Interviewer: What is the target?

Designer: A tetratricopeptide repeat protein from Campylobacter, or possibly one domain of it. The binder is a nanobody, and the site spans several target helices and their connecting loops. Every structure and binding outcome here is a computational estimate, with nothing measured.

Interviewer: Both chains are numbered sequentially, without an antibody scheme.

The target is: MRKILAVSLLCAARAMFGASADEIYAAAQATKAKGDLAGALGGFEKACEASHADACRRAGLAYDYGMGATQDYAKAAKFYEKSCELSDANGCSNLADVYGAGRGVERSEQKSFELFNKSCEMGSSGGCYGLAGLYESGKGAEKSNEQAAKFYKKSCELGLDLGCEKAK

The starting nanobody is: QVQLQESGGGLVQAGGSLRLSCAASGTTISTYAMGWYRQAPGKQREWVAGISSDGVKYYADFVKGRFTISRDNAKNTVFLQMNSLKPEDTAVYYCNRDFFDGYIRVLPWGKGTQVTVSS

This is the structural model for those sequences.
Amino acid sequence: MRKILAVSLLCAARAMFGASADEIYAAAQATKAKGDLAGALGGFEKACEASHADACRRAGLAYDYGMGATQDYAKAAKFYEKSCELSDANGCSNLADVYGAGRGVERSEQKSFELFNKSCEMGSSGGCYGLAGLYESGKGAEKSNEQAAKFYKKSCELGLDLGCEKAK
Amino acid sequence: QVQLQESGGGLVQAGGSLRLSCAASGTTISTYAMGWYRQAPGKQREWVAGISSDGVKYYADFVKGRFTISRDNAKNTVFLQMNSLKPEDTAVYYCNRDFFDGYIRVLPWGKGTQVTVSS
Repeated sequence: MRKILAVSLLCAARAMFGASADEIYAAAQATKAKGDLAGALGGFEKACEASHADACRRAGLAYDYGMGATQDYAKAAKFYEKSCELSDANGCSNLADVYGAGRGVERSEQKSFELFNKSCEMGSSGGCYGLAGLYESGKGAEKSNEQAAKFYKKSCELGLDLGCEKAK
Repeated sequence: QVQLQESGGGLVQAGGSLRLSCAASGTTISTYAMGWYRQAPGKQREWVAGISSDGVKYYADFVKGRFTISRDNAKNTVFLQMNSLKPEDTAVYYCNRDFFDGYIRVLPWGKGTQVTVSS
């Protein structure tokens, strides 16, 4: 009875604690490092299914640019959306760029602005850079060189060298 | 000012070779993963090849075995050696950061370099 119960609990624990999202992601990164982009994409998709936000963004990038799979903008947008929903600031920034360009979604400067703003508030240097660009061009918000300068500076402070160059 | 300048394109017959160069100025690219992209008229830009900061090379399936990406960090330059060229390789070729390094903000795109492969 105790031995059978202990084995059953170990089997149940193994089933309950299969490879974590972080372990799947690390394996996908190792597969990528060997140059196997198709295998890496499969791993990023699996980690994304397990709610790994960065894996979702990397799967989106793969479809956006055809890395390890045929380019597919609609799939890329869906993966970026999942990454953003999982609180990846850079996923939100990528989704904002997709809406600004109309890649695989209906183009929307308003959604692009909202998503860049969200991404910047979450601490993405790329998000702040994109937000600044929208203020500079007046897309999705009233044009403001003052706001653009503010957010280029924030992008710089968050570590994006391009933001530092624009803030000068 | 950050700038990328692609060069080395031209007109070549099918089966020929070209060597593309991408020189960066205004920033040091040695810590970036870098990539080559191409865009044919009326088509979307697509990824061709990438190289990590430590020299690991990646290739799109359609160019595997024909192209070799490389870098010379002392010259702040990335290269694409293109052999066995096919008419479907005709495109404007661009360099930039490889998106697999985790950044969404690319460097300003250069004008690219035209590769034209005749049958």

The first step changes the binder with Ser53→Thr/Tyr58→Glu/Phe99→Leu. What do those residues touch?

Designer: In CDR2, Ser53 has no steady contact, while Tyr58 rests on target Lys32, Gly35 and Leu37. Phe99, in CDR3, meets target Tyr65. Predicted affinity decreases, and no reliable pose emerges, so the blame cannot be assigned. The start remains the working design.

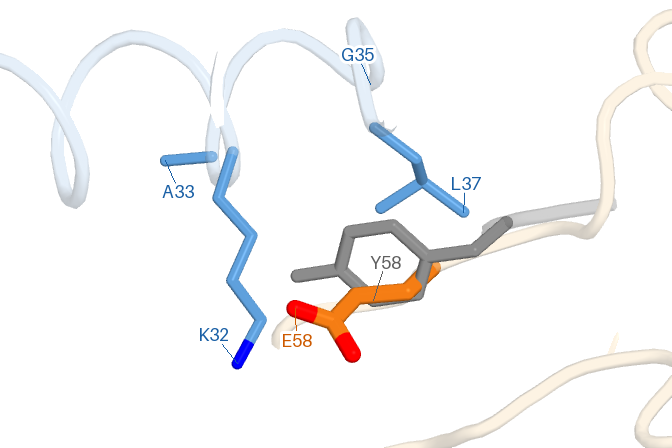
Tyr58→Glu near target Lys32, Gly35 and Leu37, with the old side chain gray, the new one orange and target residues blue. In every panel, a dashed line is a polar contact in that particular model; only those that persist from model to model count as bonds in the text.

Interviewer: What about Asp54→Ser?

Designer: This CDR2 aspartate has no lasting contact with the target. Predicted affinity decreases and the pose becomes uncertain, which the contacts don't explain. Asp54 stays.

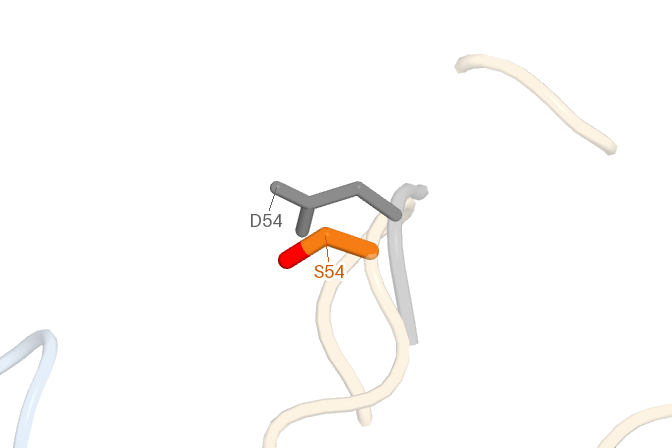
Asp54→Ser, with no target residue close enough to draw.

Interviewer: And Val106→Pro, in CDR3?

Designer: Val106 only grazes target Leu162. The change decreases predicted affinity and leaves no dependable pose. Proline restricts the backbone, perhaps in a way this version of the loop cannot accommodate. It is dropped.

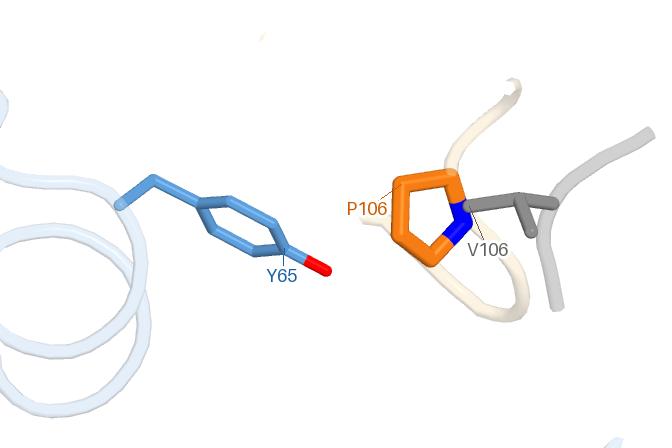
Val106→Pro beside target Tyr65.

Interviewer: How does Ile104→Thr fare?

Designer: Ile104, also in CDR3, leans on target Asn94. Predicted affinity is about the same. Threonine makes no steady contact, suggesting that isoleucine's packing adds little. The working design stands.

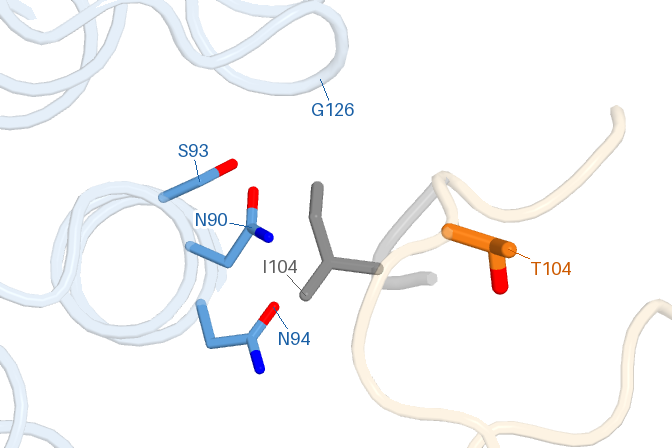
Ile104→Thr near target Asn90, Ser93 and Asn94.

Interviewer: Its neighbor is next, with Arg105→Gly.

Designer: Arg105 forms a salt bridge with target Asp97 and lies against Gly126, Tyr129 and Leu160. Predicted affinity decreases, with no trustworthy pose. Glycine offers neither charge nor a side chain to pack, which probably costs the loop an anchor. Arginine stays.

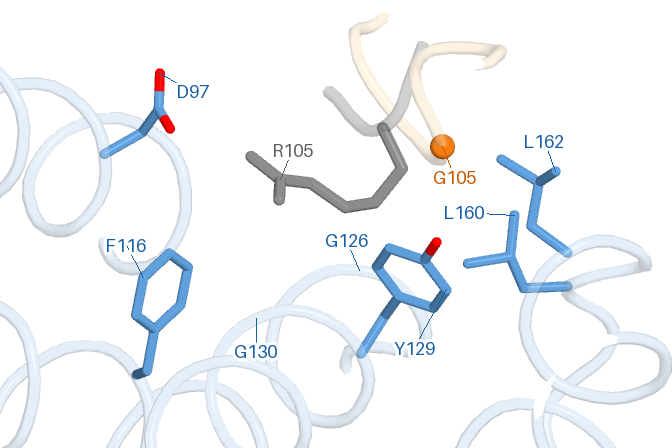
Arg105→Gly, laid onto the earlier pose, near target Asp97, Gly126, Tyr129 and Leu160.

Interviewer: What happens with Phe99→Leu/Phe100→Trp/Tyr103→Pro?

Designer: All are in CDR3. Phe99 meets target Tyr65, and Tyr103 has no steady partner. Phe100 sits among target Lys32, Leu37, Ala62 and Met67, with backbone hydrogen bonds to Lys32 and Arg58. Predicted affinity increases, making this the working design.

Leu99 touches both Tyr65 and Met67. Trp100 keeps the Arg58 bond, loses the Lys32 bond and Ala62 contact, and reaches Ala40, Leu41 and Phe44. Pro103 gains a backbone hydrogen bond to target Arg57. The larger ring plausibly fills a hydrophobic pocket while proline steadies the loop, but their contributions cannot be separated.

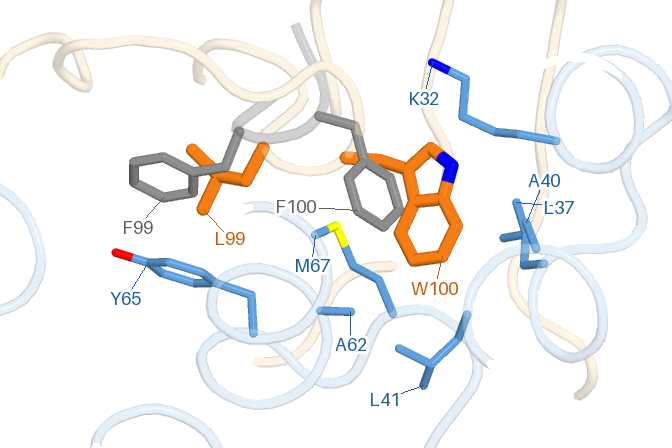
Phe100→Trp and Phe99→Leu among target Leu37, Ala40, Leu41, Tyr65 and Met67.

Interviewer: Back in CDR2, what does Tyr58→Val do?

Designer: Tyr58 now rests on target Leu37. Predicted affinity hardly moves. Valine has no lasting contact, so the ring seems dispensable here, though the working design retains it.

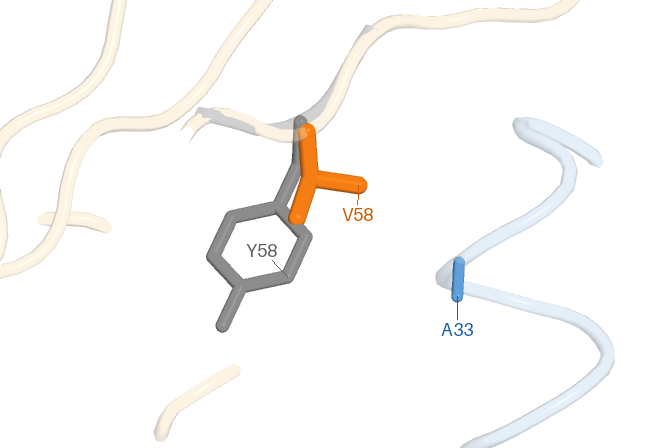
Tyr58→Val near target Ala33, with the old binder laid onto the new pose.

Interviewer: And Tyr59→Gln/Trp100→Tyr/Arg105→Gly?

Designer: Tyr59, in CDR2, brushes target Leu37. Trp100 occupies the pocket, and Arg105 pairs with target Asp97. Predicted affinity decreases sharply, and no credible pose remains. Weakening two likely anchors could explain it, although the changes are confounded. None is kept.

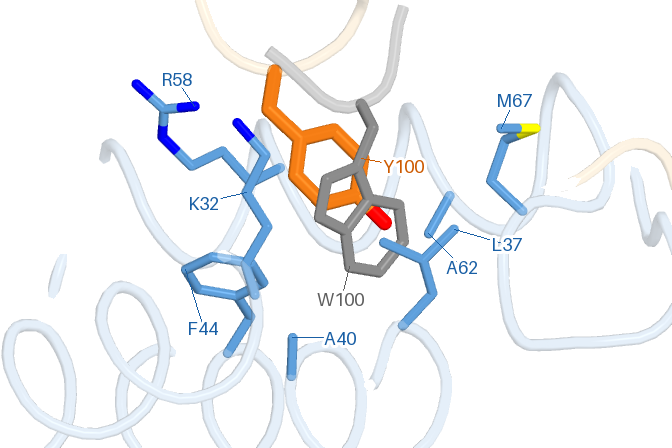
Trp100→Tyr among target Lys32, Leu37, Phe44 and Met67.

Interviewer: What about the binder's Tyr32→Glu, in CDR1?

Designer: That tyrosine just reaches target Asp161. Predicted affinity is essentially unchanged. Glutamate finds no steady partner, and contacts elsewhere trade off: binder Asp98 gains a salt bridge to target Lys32, for instance, while binder Val2 leaves target Leu162. The position looks peripheral, and tyrosine stays.

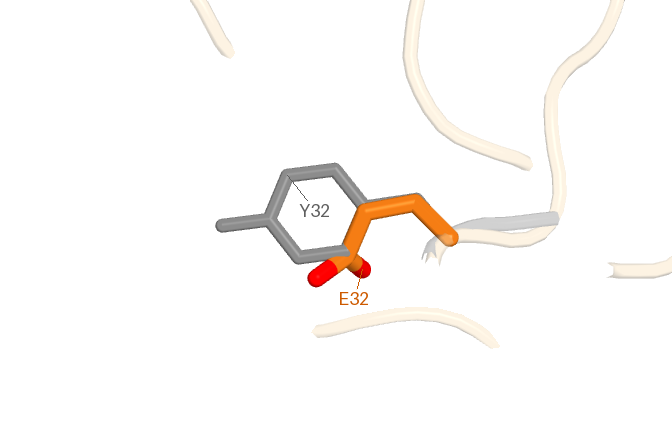
Tyr32→Glu, with the old binder laid onto the new pose and no target residue near enough to draw.

Interviewer: Suppose the change is Arg105→Tyr.

Designer: Arginine has its bridge to target Asp97 and its packing on Gly126, Tyr129 and Leu160. With tyrosine, predicted affinity decreases. The ring touches only target Leu162, so bulk apparently cannot replace the charge pair. It is discarded.

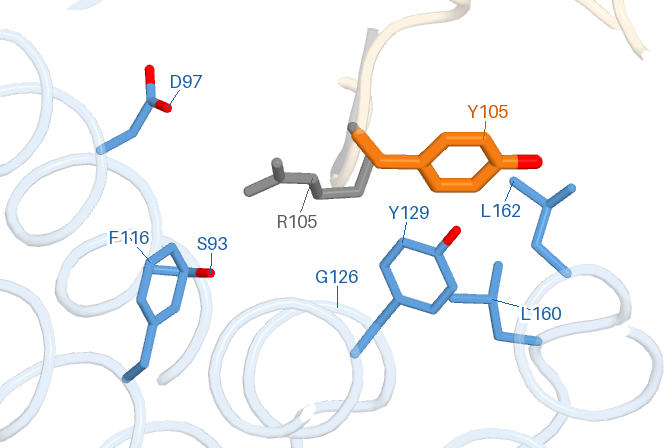
Arg105→Tyr near target Asp97, Tyr129 and Leu162.

Interviewer: And Arg105→Lys?

Designer: The same contacts are at stake, and predicted affinity holds level. Lysine preserves the Asp97 bridge and the Leu160 contact. Taken with glycine and tyrosine, this suggests that a positive charge on a long side chain is what matters. The working design keeps arginine.

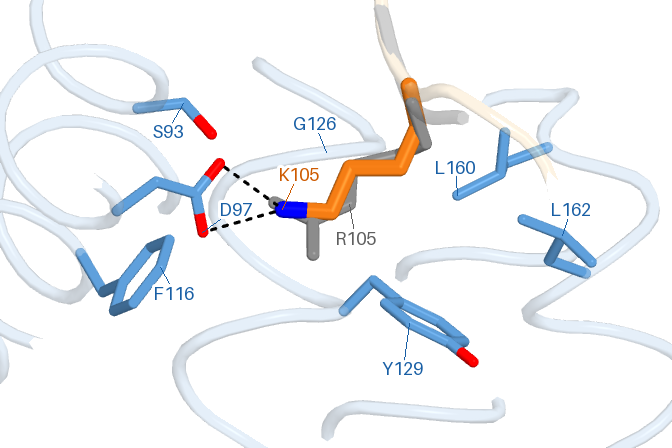
Arg105→Lys near target Asp97, Tyr129 and Leu160.

Interviewer: Farther along CDR3, what does Pro108→Phe do?

Designer: Pro108 lightly touches target Leu162. There is no clear change in predicted affinity. Phenylalanine packs against that leucine, and Trp100 gains contacts with target Arg58, while Arg105 trades target Gly126 for Asn94. Extra hydrophobic bulk seems to buy little here, so proline remains.

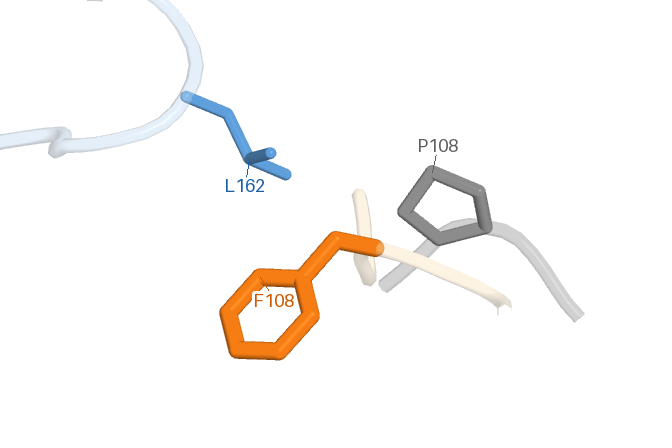
Pro108→Phe beside target Leu162.

Interviewer: How about Leu99→Ala/Ile104→Pro/Arg105→Gly?

Designer: Leu99 contacts target Tyr65 and Met67, Ile104 now meets Asn90, and Arg105 holds Asp97. Predicted affinity decreases, so the set is dropped. Ala99 keeps only Tyr65, Pro104 still meets Asn90, and Gly105 has no steady contact. Framework residues Arg45 and Trp47 also lose backbone hydrogen bonds. The missing salt bridge is a likely contributor, since removing Arg105 alone also hurt.

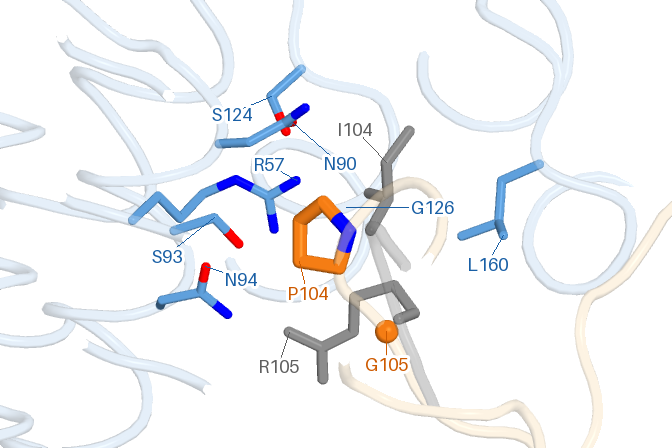
Ile104→Pro and Arg105→Gly near target Asn90, Gly126 and Leu160.

Interviewer: What does Val106→Pro do in the current working design?

Designer: Valine here skims target Tyr65 and Leu162. This time predicted affinity increases, and the change is carried forward. Proline itself only grazes Leu162, but Pro108 now packs on it, and Trp100 adds packing and a hydrogen bond with target Arg58. Leu99 loses target Met67. The same change hurt the starting design, so its effect probably depends on the loop shape set by Leu99, Trp100 and Pro103.

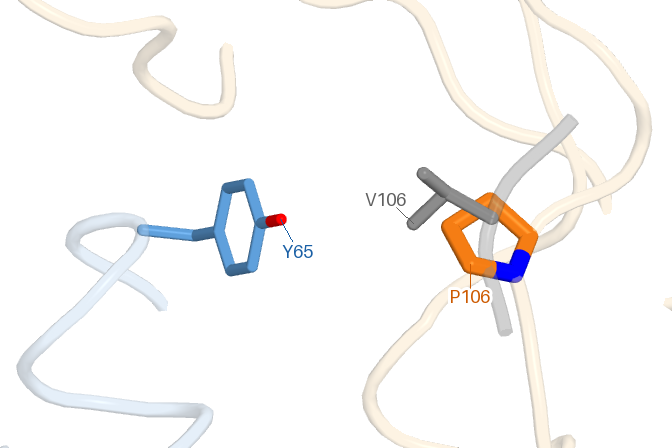
Val106→Pro next to target Tyr65.

Interviewer: And Tyr58→Glu by itself?

Designer: Tyr58 lies against target Gly35 and Leu37. Predicted affinity decreases steeply. Glutamate forms a salt bridge with target Lys32, but the pose shifts: binder Tyr37 and Trp47 lose their packing on target Tyr65, and Pro108 leaves Leu162. Since valine was tolerated earlier, the charge is a likelier cause than the missing ring, perhaps pulling the binder out of place. Tyrosine stays.

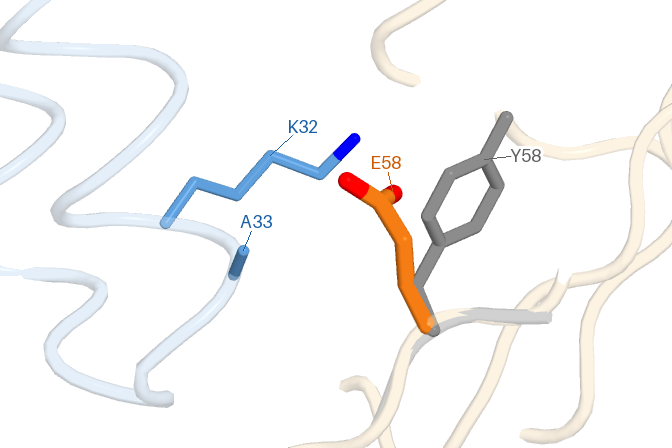
Tyr58→Glu near target Lys32 and Ala33, with the old binder laid onto the new pose.

Interviewer: What comes of Leu99→Tyr/Asp101→Arg/Pro106→Ile?

Designer: Leu99 meets target Tyr65, and Pro106 brushes Leu162. Asp101, in CDR3, has a salt bridge to target Lys32 and a backbone hydrogen bond to Arg58. Together the changes decrease predicted affinity and are set aside.

Tyr99 and Ile106 both pack more widely around target Leu61 and Tyr65, but Arg101 hardly reaches Arg58. The pose moves, breaking framework contacts with target Leu37, Gln71 and Tyr73. A positive charge near lysine and arginine may be unwelcome, though this step doesn't isolate it.

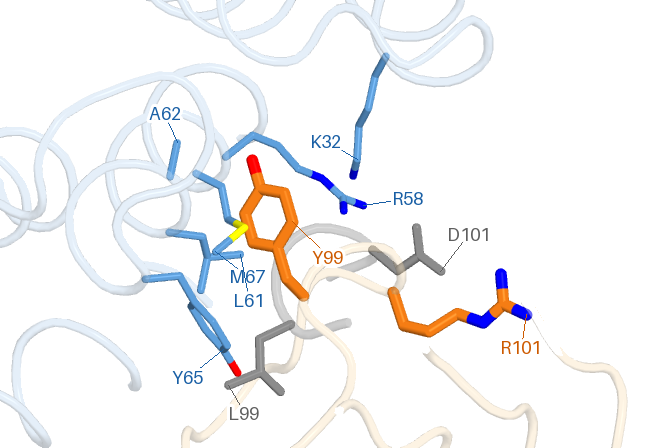
Leu99→Tyr and Asp101→Arg near target Lys32, Arg58, Leu61 and Tyr65.

Interviewer: And Ile104→Pro alone?

Designer: Ile104 now makes only glancing contact with target Asn90, Ser125 and Gly126. Predicted affinity increases, and this becomes the working design. Proline's contacts are also light, extending to target Arg57 and Leu160. Framework Glu46 gains target Gln71, while Trp100 loses Ala40. Threonine made no difference earlier, so the benefit may come from stiffening the backbone beside Arg105.

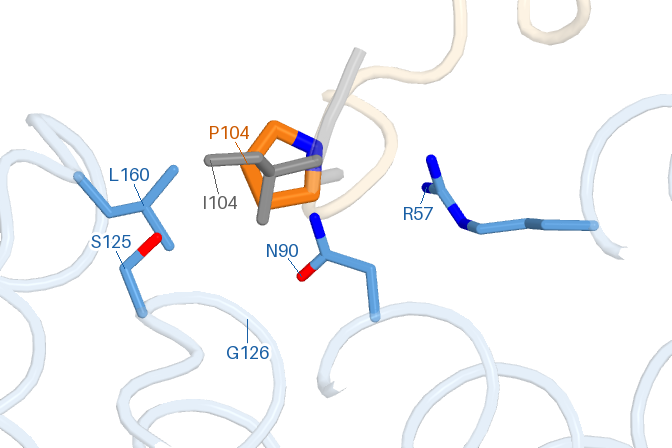
Ile104→Pro near target Arg57, Asn90, Ser125 and Gly126.

Interviewer: What about Val56→Phe/Tyr58→Ala/Pro104→Ser?

Designer: Val56, in CDR2, grazes target Ala33. Tyr58 rests on Gly35 and Leu37, and Pro104 has those light contacts. The result is a large decrease in predicted affinity, and none is retained. Phe56 packs on target Ala33, Lys34 and Gly35, Ala58 has no steady partner, and Ser104 meets Asn90. Binder Asp101 and Gly102 lose their backbone bonds to target Arg58 and Arg57. A loosened CDR3 would fit, but the CDR2 changes may share the blame.

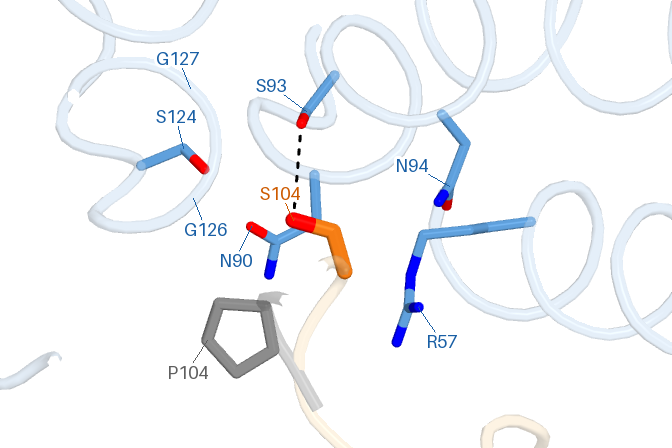
Pro104→Ser near target Arg57, Asn90 and Ser93.

Interviewer: Which design is best overall?

Designer: The one carrying Phe99→Leu/Phe100→Trp/Tyr103→Pro/Ile104→Pro/Val106→Pro, all in CDR3. Its predicted affinity is far above the start's, and its interface is modelled with confidence.

Its sequence is: QVQLQESGGGLVQAGGSLRLSCAASGTTISTYAMGWYRQAPGKQREWVAGISSDGVKYYADFVKGRFTISRDNAKNTVFLQMNSLKPEDTAVYYCNRDLWDGPPRPLPWGKGTQVTVSS

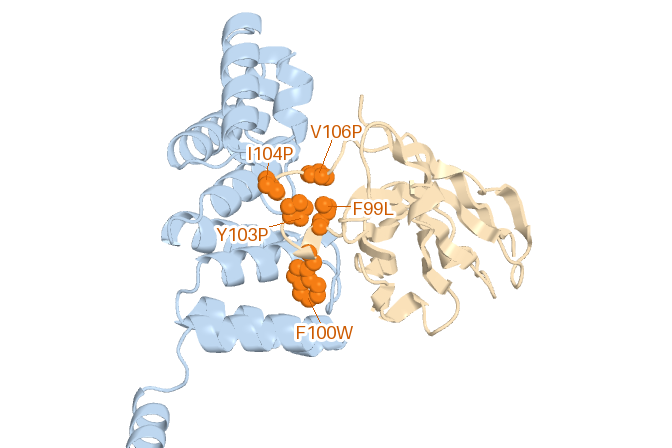
The final complex, with the target pale blue, the binder pale orange and side chains that differ from the start as orange spheres.

Interviewer: So what does this target want from a binder?

Designer: The predictions favor two anchors in CDR3. One is a large aromatic, Trp100, in the pocket lined by target Leu37, Leu41, Phe44 and Met67, although it was never changed alone. The other is arginine or lysine at 105, paired with target Asp97. Between them, Asp101 pairs with target Lys32, and the loop's backbone bonds to Arg57 and Arg58. Prolines at 104 and 106 are favored once Leu99, Trp100 and Pro103 are present, probably for shaping the loop.

Around this core, Leu99 and framework Tyr37 and Trp47 cover target Tyr65, while binder residues 44 to 46 meet Gln71 and Tyr73. The predictions argue against removing the charge at 105, placing glutamate at 58, or adding contacts that displace the framework.